The target is the copper-sensing transcriptional repressor CsoR: MKNSDNAILTKRVKPKKGSLAALPQAKRQTQLLIRTIVGHVNGIAKMIEEERYCIDILKQITAVQALLSKLGYTLSENHMKHCVRQAVLEGQGEEKIAELMETLKYLRNL

The starting design is a 75-residue minibinder: SMSLEEMQRQGRRLLREFREEARTPAERGTLRATREQVYFLLDRIAQGQTGMARLFLVFAEPLAENIELLRKRNA

Backbone model:
């Protein structure tokens, strides 16, 4: 990640680009999923404002949790496929595969 | 769809094949990391984490492709 704190250079922070840049179908898939998730979260906000029955709200929260898990697995699948395919061709295969272990920690499955 | 036992057999087979074709220190390092990844995924699947089954299959396909590339190089 590049970070620029100097406004006179006008250079903005450039986040590290990942495998999504090389996988347009994966980007589309995750964009569709995050849009659905945002809609559900907005729905939960309305249910709270309307003082809806607690169990009904909890059901929606459970649905959002499932959608977030699906998003996480989708991102992980695409990252894993990309990294494994490149591991033999680039002399840093050990580092790329080891990074996958770190990625899996974010799936809340330890 | 594959059972856990079938995935375990596939994982062990792929690791054996990779070991047979890895020649350089870099490739042996990649094998080490790959073994850790395979065992991690299979362990989570054994604990009932069904999403990990998809990740295993997504991992295994390009791994098999890489092993075939090494096999052709070594032939």
């Amino acid at each position: 990640m590049k970070n620029s704190d100097n406004a006179i250079l006008t250079k903005r922070v450039k986040p590290k680009k990942g495998s999504l840049a090389a996988l347009p179908q994966a980007k589309r898939q995750t964009q569709l999923l995050i849009r659905t998730i945002v809609g559900h979260v907005n729905g939960i906000a309305k249910m709270i404002e309307e003082e809806r029955y607690c169990i009904d709200i909890l059901k929606q929260i459970t649905a959002v949790q499932a959608l977030l898990s699906k998003l996480g697995y989708t991102l992980s699948e695409n990252h894993m496929k990309h990294c494994v395919r490149q591991a033999v061709l680039e002399g840093q295969g050990e580092e790329k595969i080891a990074e996958l272990m770190e990625t899996l920690k974010y799936l809340r499955n330890l | 769809s594959m059972s856990l036992e079938e995935m375990q057999r596939q994982g062990r087979r792929l690791l054996r094949e990779f070991r047979e074709e890895a020649r350089t220190p870099a490739e042996r390092g990649t094998l080490r990391a790959t073994r850790e990844q395979v065992y991690f995924l299979l362990d989570r699947i054994a604990q009932g984490q069904t999403g990990m089954a998809r990740l295993f299959l997504v991992f295994a396909e390009p791994l098999a492709e890489n092993i075939e590339l090494l096999r052709k190089r070594n032939a």

The site is mostly helical, with nonpolar target residues such as Met80, Val84, Ile97, Met101 and Leu104 among charged ones such as Glu77, Arg85 and Glu94. The binder meets it with its second and third helices. Below, residues numbered 73 or higher are the target's, and lower numbers are the binder's.

All structures and binding changes here are computed predictions, not laboratory observations. Each mutant is compared with the parent sequence, meaning the best design up to that point.

The mutant with asparagine in place of Gly29 and methionine in place of Ala33, modelled with the target, is seemingly a far weaker binder. In the parent's second helix, Gly29 grazes the target's Glu94, and Ala33 nestles against Glu94 and Ile97. The mutant has no reliable bound structure. Larger side chains may crowd this close approach, but neither mutation can be blamed alone.

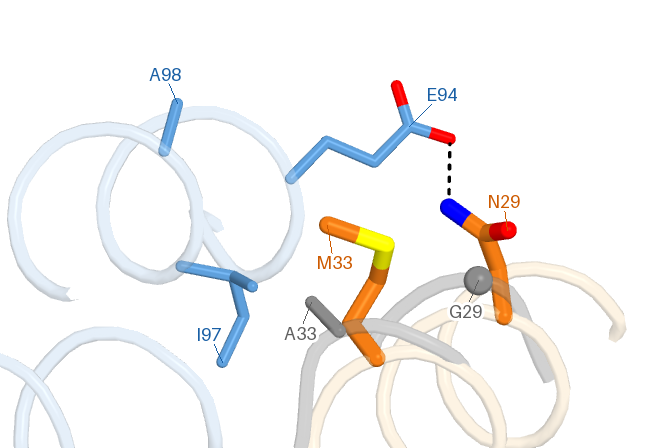
Asparagine in place of Gly29 and methionine in place of Ala33, with old side chains gray, new ones orange, and the target's Glu94, Ile97 and Ala98 blue. Each close-up shows one of several predicted models, with close polar atoms joined by dashes; a bond that most other predictions lack is treated as absent in the text.

For arginine in place of Asn66, predicted binding is far lower. Asn66, on the third helix, hydrogen-bonds to the backbone of the target's Val84 and rests against Val88. With arginine, the binder cannot be placed with confidence. A long, positive side chain plausibly fails to reproduce that short polar link.

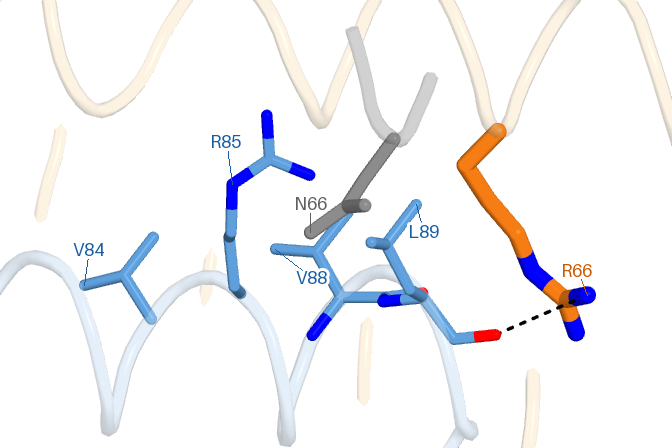
Arginine in place of Asn66, beside the target's Val84, Arg85, Val88 and Leu89.

If phenylalanine in place of Asn66 is tested, it is expected to come out far behind the parent sequence. Again no dependable complex emerges. The ring cannot donate a hydrogen bond to Val84, which suggests that this parent relies on the bond.

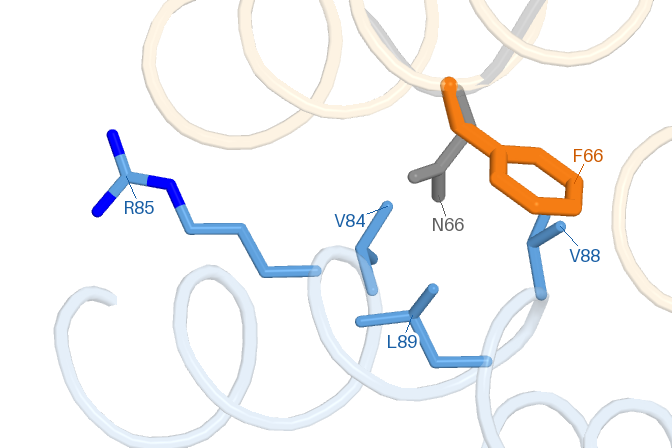
Phenylalanine in place of Asn66, overlaid on the parent's pose near the target's Val84, Arg85, Val88 and Leu89.

When you put leucine in place of Gln37, predicted affinity rises. Glutamine, on the second helix, touches the target's Met101 and hydrogen-bonds to its backbone. Leucine gives up the bond but lies against both Ile97 and Met101, so a nonpolar side chain probably suits this greasy patch better. Elsewhere, Phe40 gains Lys105 and Phe59 loses Leu100. Leu37 is carried forward.

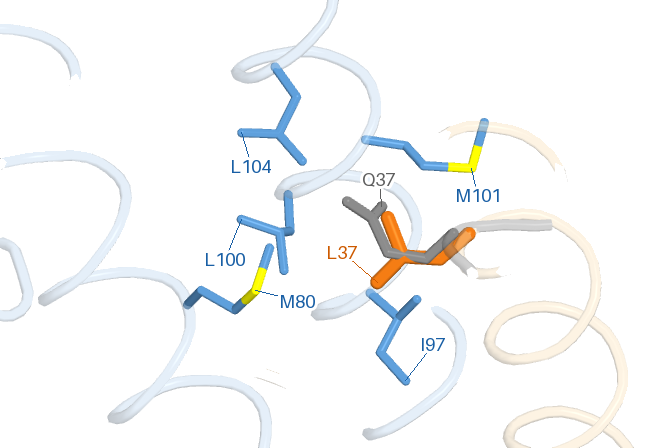
Leucine in place of Gln37, among the target's Met80, Ile97, Leu100, Met101 and Leu104.

Consider isoleucine in place of Pro62 together with lysine in place of Leu69. The pair helps predicted binding. On the third helix, Pro62 leans on the target's Val84, whereas isoleucine meets Met80 and Arg85. Lys69 settles against Leu89, which leucine only brushed.

Other contacts shift too: Thr30 reaches Val88, Gln49 reaches Asn109 and Met52 reaches Tyr73, while Phe59 leaves Val84, Leu70 leaves Val88 and Asn66 loses its hydrogen bond to Val84. Removing a proline may regularize the helix, although the two effects cannot be separated. Both mutations join the parent sequence.

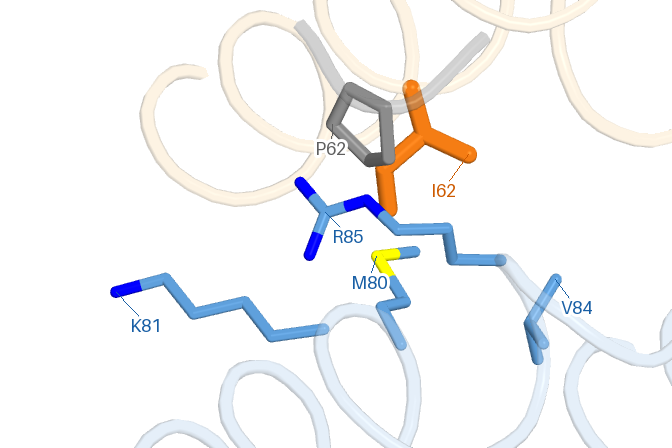
Isoleucine in place of Pro62, with the target's Met80, Lys81, Val84 and Arg85.

Modelled in the complex, the mutant with phenylalanine in place of Leu37 seems to bind about as well as its parent. The ring keeps the target's Ile97 and Met101 and adds Met80, Leu100 and Leu104. Touching more residues brings no evident benefit here, and leucine stays.

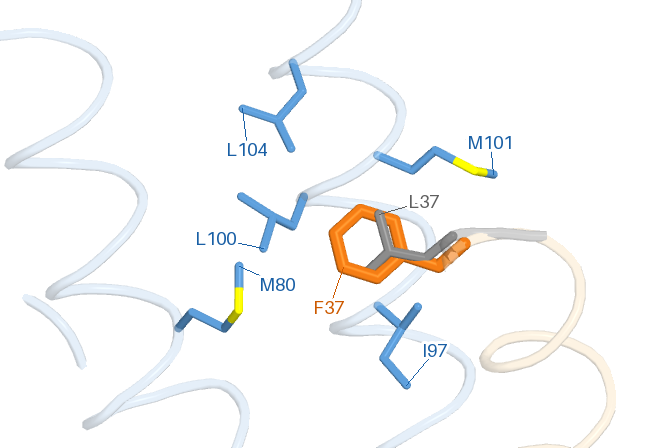
Phenylalanine in place of Leu37, among the target's Met80, Ile97, Leu100, Met101 and Leu104.

For alanine in place of Arg44, computed binding is higher. The arginine, on the second helix, only skims the target's Leu104, Lys105 and Leu107. Alanine sits against Arg108, which now also touches Phe40 and forms a salt bridge with Asp43. Removing a bulky positive side chain probably lets the target's own arginine approach. Farther away, Thr30 trades its Val88 contact for a hydrogen bond to the Gly93 backbone. Ala44 is kept.

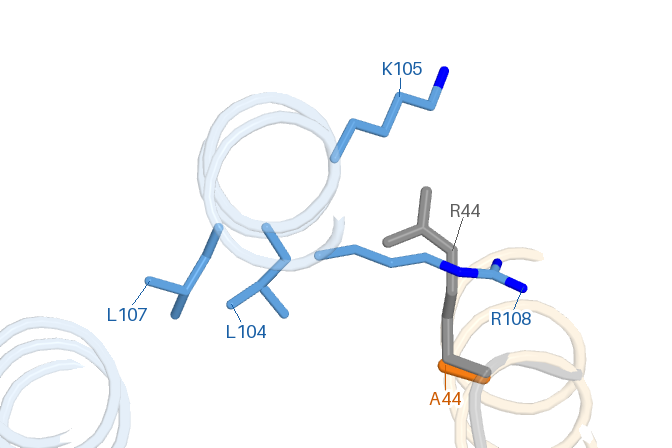
Alanine in place of Arg44, near the target's Leu104, Lys105, Leu107 and Arg108.

A mutant with glutamate in place of Lys69 is predicted to finish far behind the parent sequence. In this parent, Lys69 hydrogen-bonds to the backbone of the target's Leu89. The mutant yields no trustworthy arrangement, perhaps because glutamate cannot donate that bond and brings negative charge near Glu90.

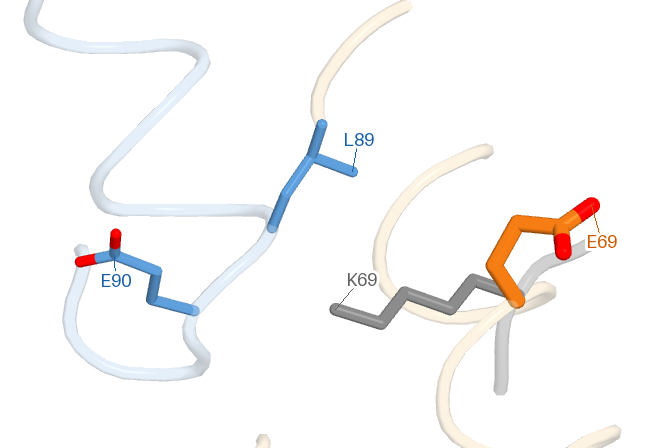
Glutamate in place of Lys69, superimposed on the parent's pose beside the target's Leu89 and Glu90.

When you put alanine in place of Phe40, modelled affinity falls sharply. From the second helix, the ring spans the target's Met101, Leu104, Lys105 and Arg108. Without it the binder's position is uncertain, presumably because a methyl group covers too little of that surface.

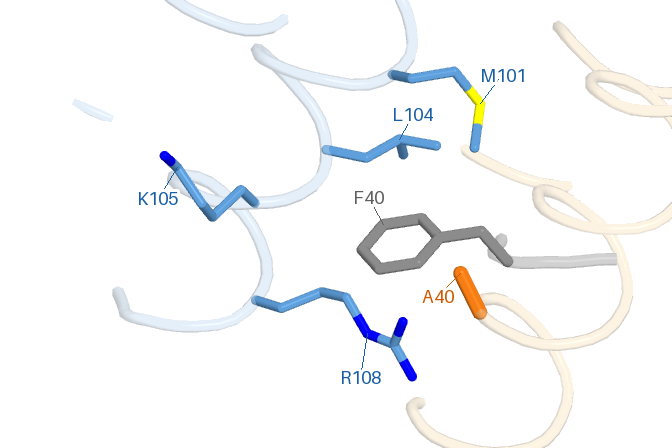
Alanine in place of Phe40, with the target's Met101, Leu104, Lys105 and Arg108.

Take alanine in place of Asn66. It leaves predicted binding essentially unchanged. Asn66 now rests on the target's Val88 and Leu89, which alanine scarcely reaches, and Leu55 picks up Met80 in the mutant. With the Val84 hydrogen bond already gone from the parent, there seems to be little to lose. Asparagine is retained.

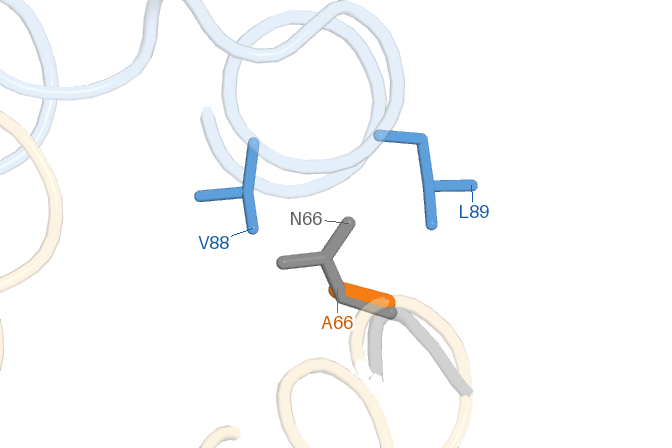
Alanine in place of Asn66, next to the target's Val88 and Leu89.

The mutant with glutamate in place of Phe40 is, as modelled, a weaker binder. Glutamate still touches the target's Met101 and Leu104 and forms a salt bridge with Arg108, but loses Lys105. Leu37 and Leu41 gain nonpolar contacts, while Thr30 and Gln49 lose hydrogen bonds to the backbones of Gly93 and Arg108. A charge pair apparently cannot make up for the ring's broad nonpolar face.

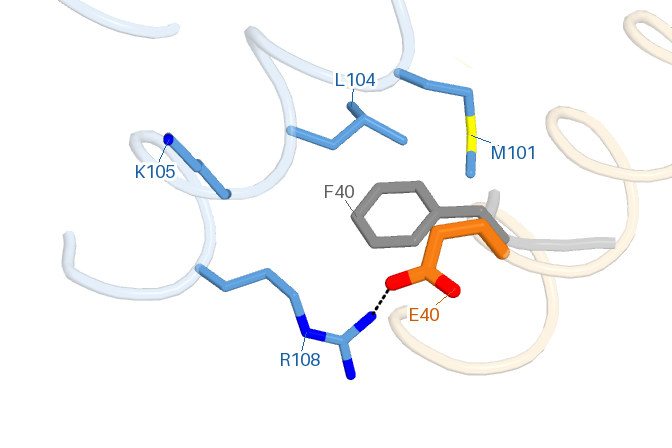
Glutamate in place of Phe40, with the target's Met101, Leu104, Lys105 and Arg108.

For asparagine in place of Glu36 combined with tryptophan in place of Ile62, predicted binding is much lower. Glu36, on the second helix, lies against the target's Met101, and Ile62 fits among Met80, Arg85 and Val88. No convincing complex is found. Tryptophan may be too large for that space, but the mutation at 36 could also contribute.

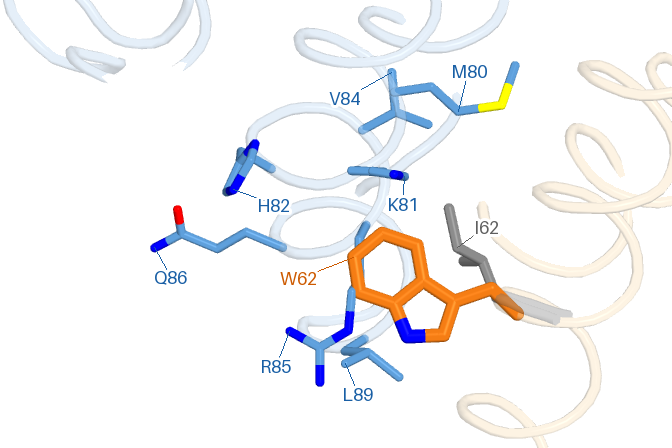
Tryptophan in place of Ile62, overlaid on the parent's pose near target residues including Met80, Val84 and Arg85.

If glutamate in place of Arg54 and threonine in place of Glu65 are tested together, they are expected to trail the parent sequence. Both original residues form salt bridges from the third helix, Arg54 with the target's Glu77 and Glu65 with Arg85. Glu54 instead puts a like charge near Glu77, and Thr65 keeps only the contact with Leu89. Poorer charge pairing is the likely cause, though each mutation's share is unknown.

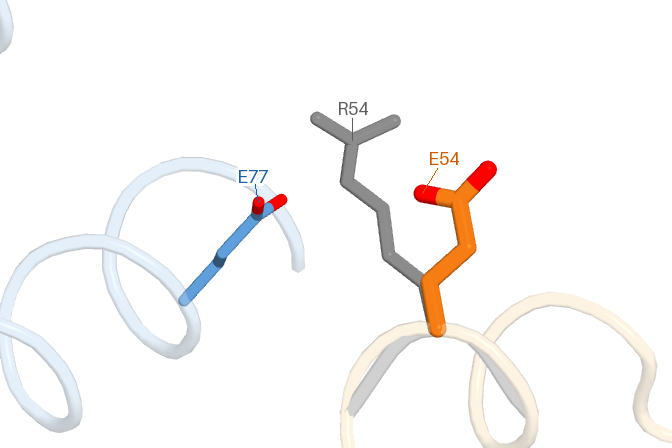
Glutamate in place of Arg54, beside the target's Glu77.

When you put alanine in place of Gly29, predicted affinity falls. The added methyl presses on the target's Glu94, which glycine hardly meets. Leu37 and Leu41 gain nonpolar contacts, but Thr30 loses its hydrogen bond to Gly93, Glu36 leaves Met101, and Arg54 sits less snugly against Glu77. Even this small addition may nudge the helix out of position.

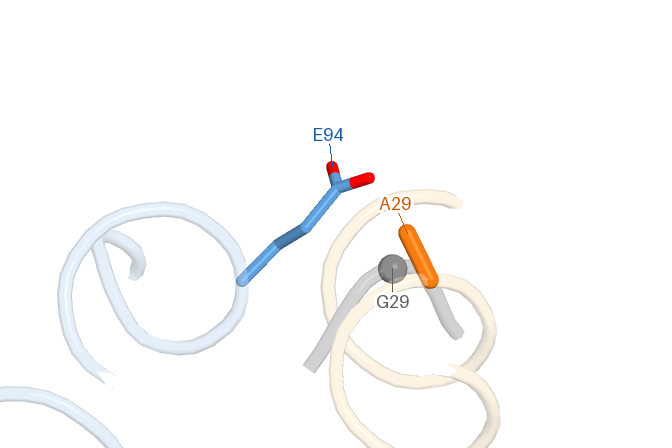
Alanine in place of Gly29, beside the target's Glu94.

Now consider proline in place of Glu27. It badly hurts predicted binding. Glu27 makes only glancing contact with the target's Gly91, and the mutant has no well-defined bound position. The contacts do not explain the loss, though proline may distort the early part of the second helix.

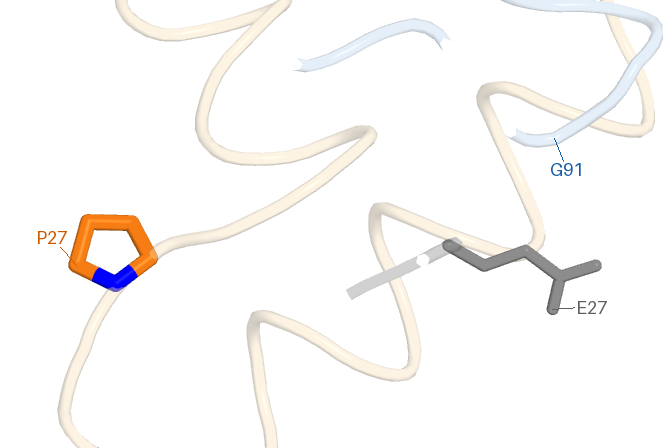
Proline in place of Glu27, laid onto the parent's pose near the target's Gly91.

Modelled with the target, the mutant with tyrosine in place of Asn66 is seemingly no different as a binder. Tyrosine keeps the target's Val88 and Leu89 and also reaches Gly91, but is not carried forward. The similar phenylalanine was very costly in the starting design, where Asn66 bonded to Val84, so tolerance here appears to depend on the surrounding sequence.

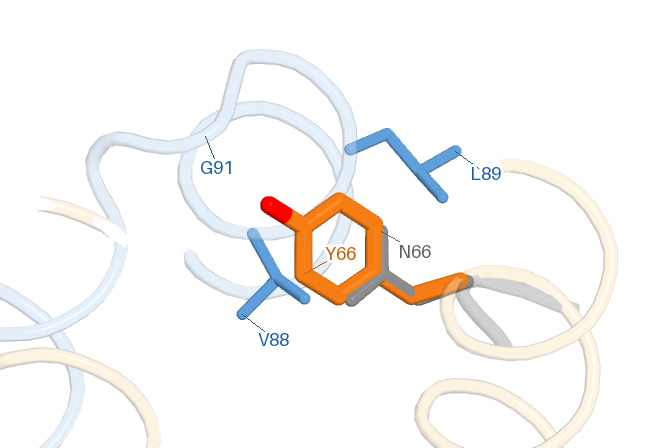
Tyrosine in place of Asn66, with the target's Val88, Leu89 and Gly91.

The best design overall carries Leu37, Ala44, Ile62 and Lys69, and is predicted to bind far better than the start: SMSLEEMQRQGRRLLREFREEARTPAERGTLRATRELVYFLLDAIAQGQTGMARLFLVFAEILAENIEKLRKRNA

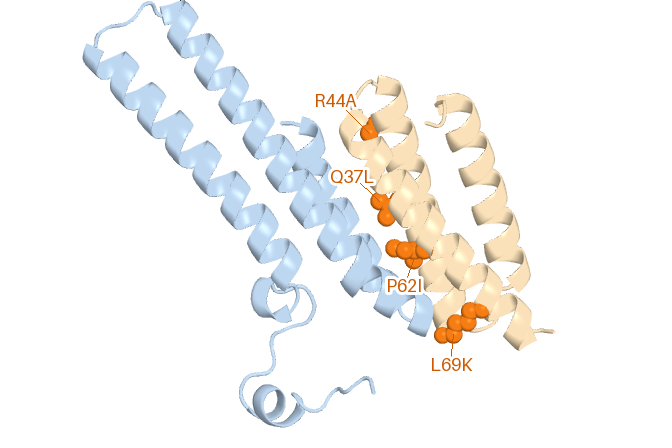
The whole final complex, with the target pale blue, the binder pale orange and the side chains that differ from the start as orange spheres.

Against CsoR, the predictions favor a nonpolar centre: leucine or phenylalanine at binder position 37 against the target's Ile97 and Met101, and phenylalanine at 40 across Met101 and Leu104. They favor Ile62 near Met80 and Val88, introduced together with Lys69, which bonds to the Leu89 backbone. Around this centre, they prefer a small residue at 44 beside Arg108, and complementary charges, with Asp43 facing Arg108, Arg54 facing Glu77 and Glu65 facing Arg85.

They argue against enlarging Gly29, proline at 27, alanine or glutamate at 40, and glutamate at 69. Extra bulk at 33 or 62 is suspect, though seen only in double mutants. Position 66 appears to need asparagine while it bonds to the target's Val84 backbone, and accepts a small or aromatic side chain once that bond is gone.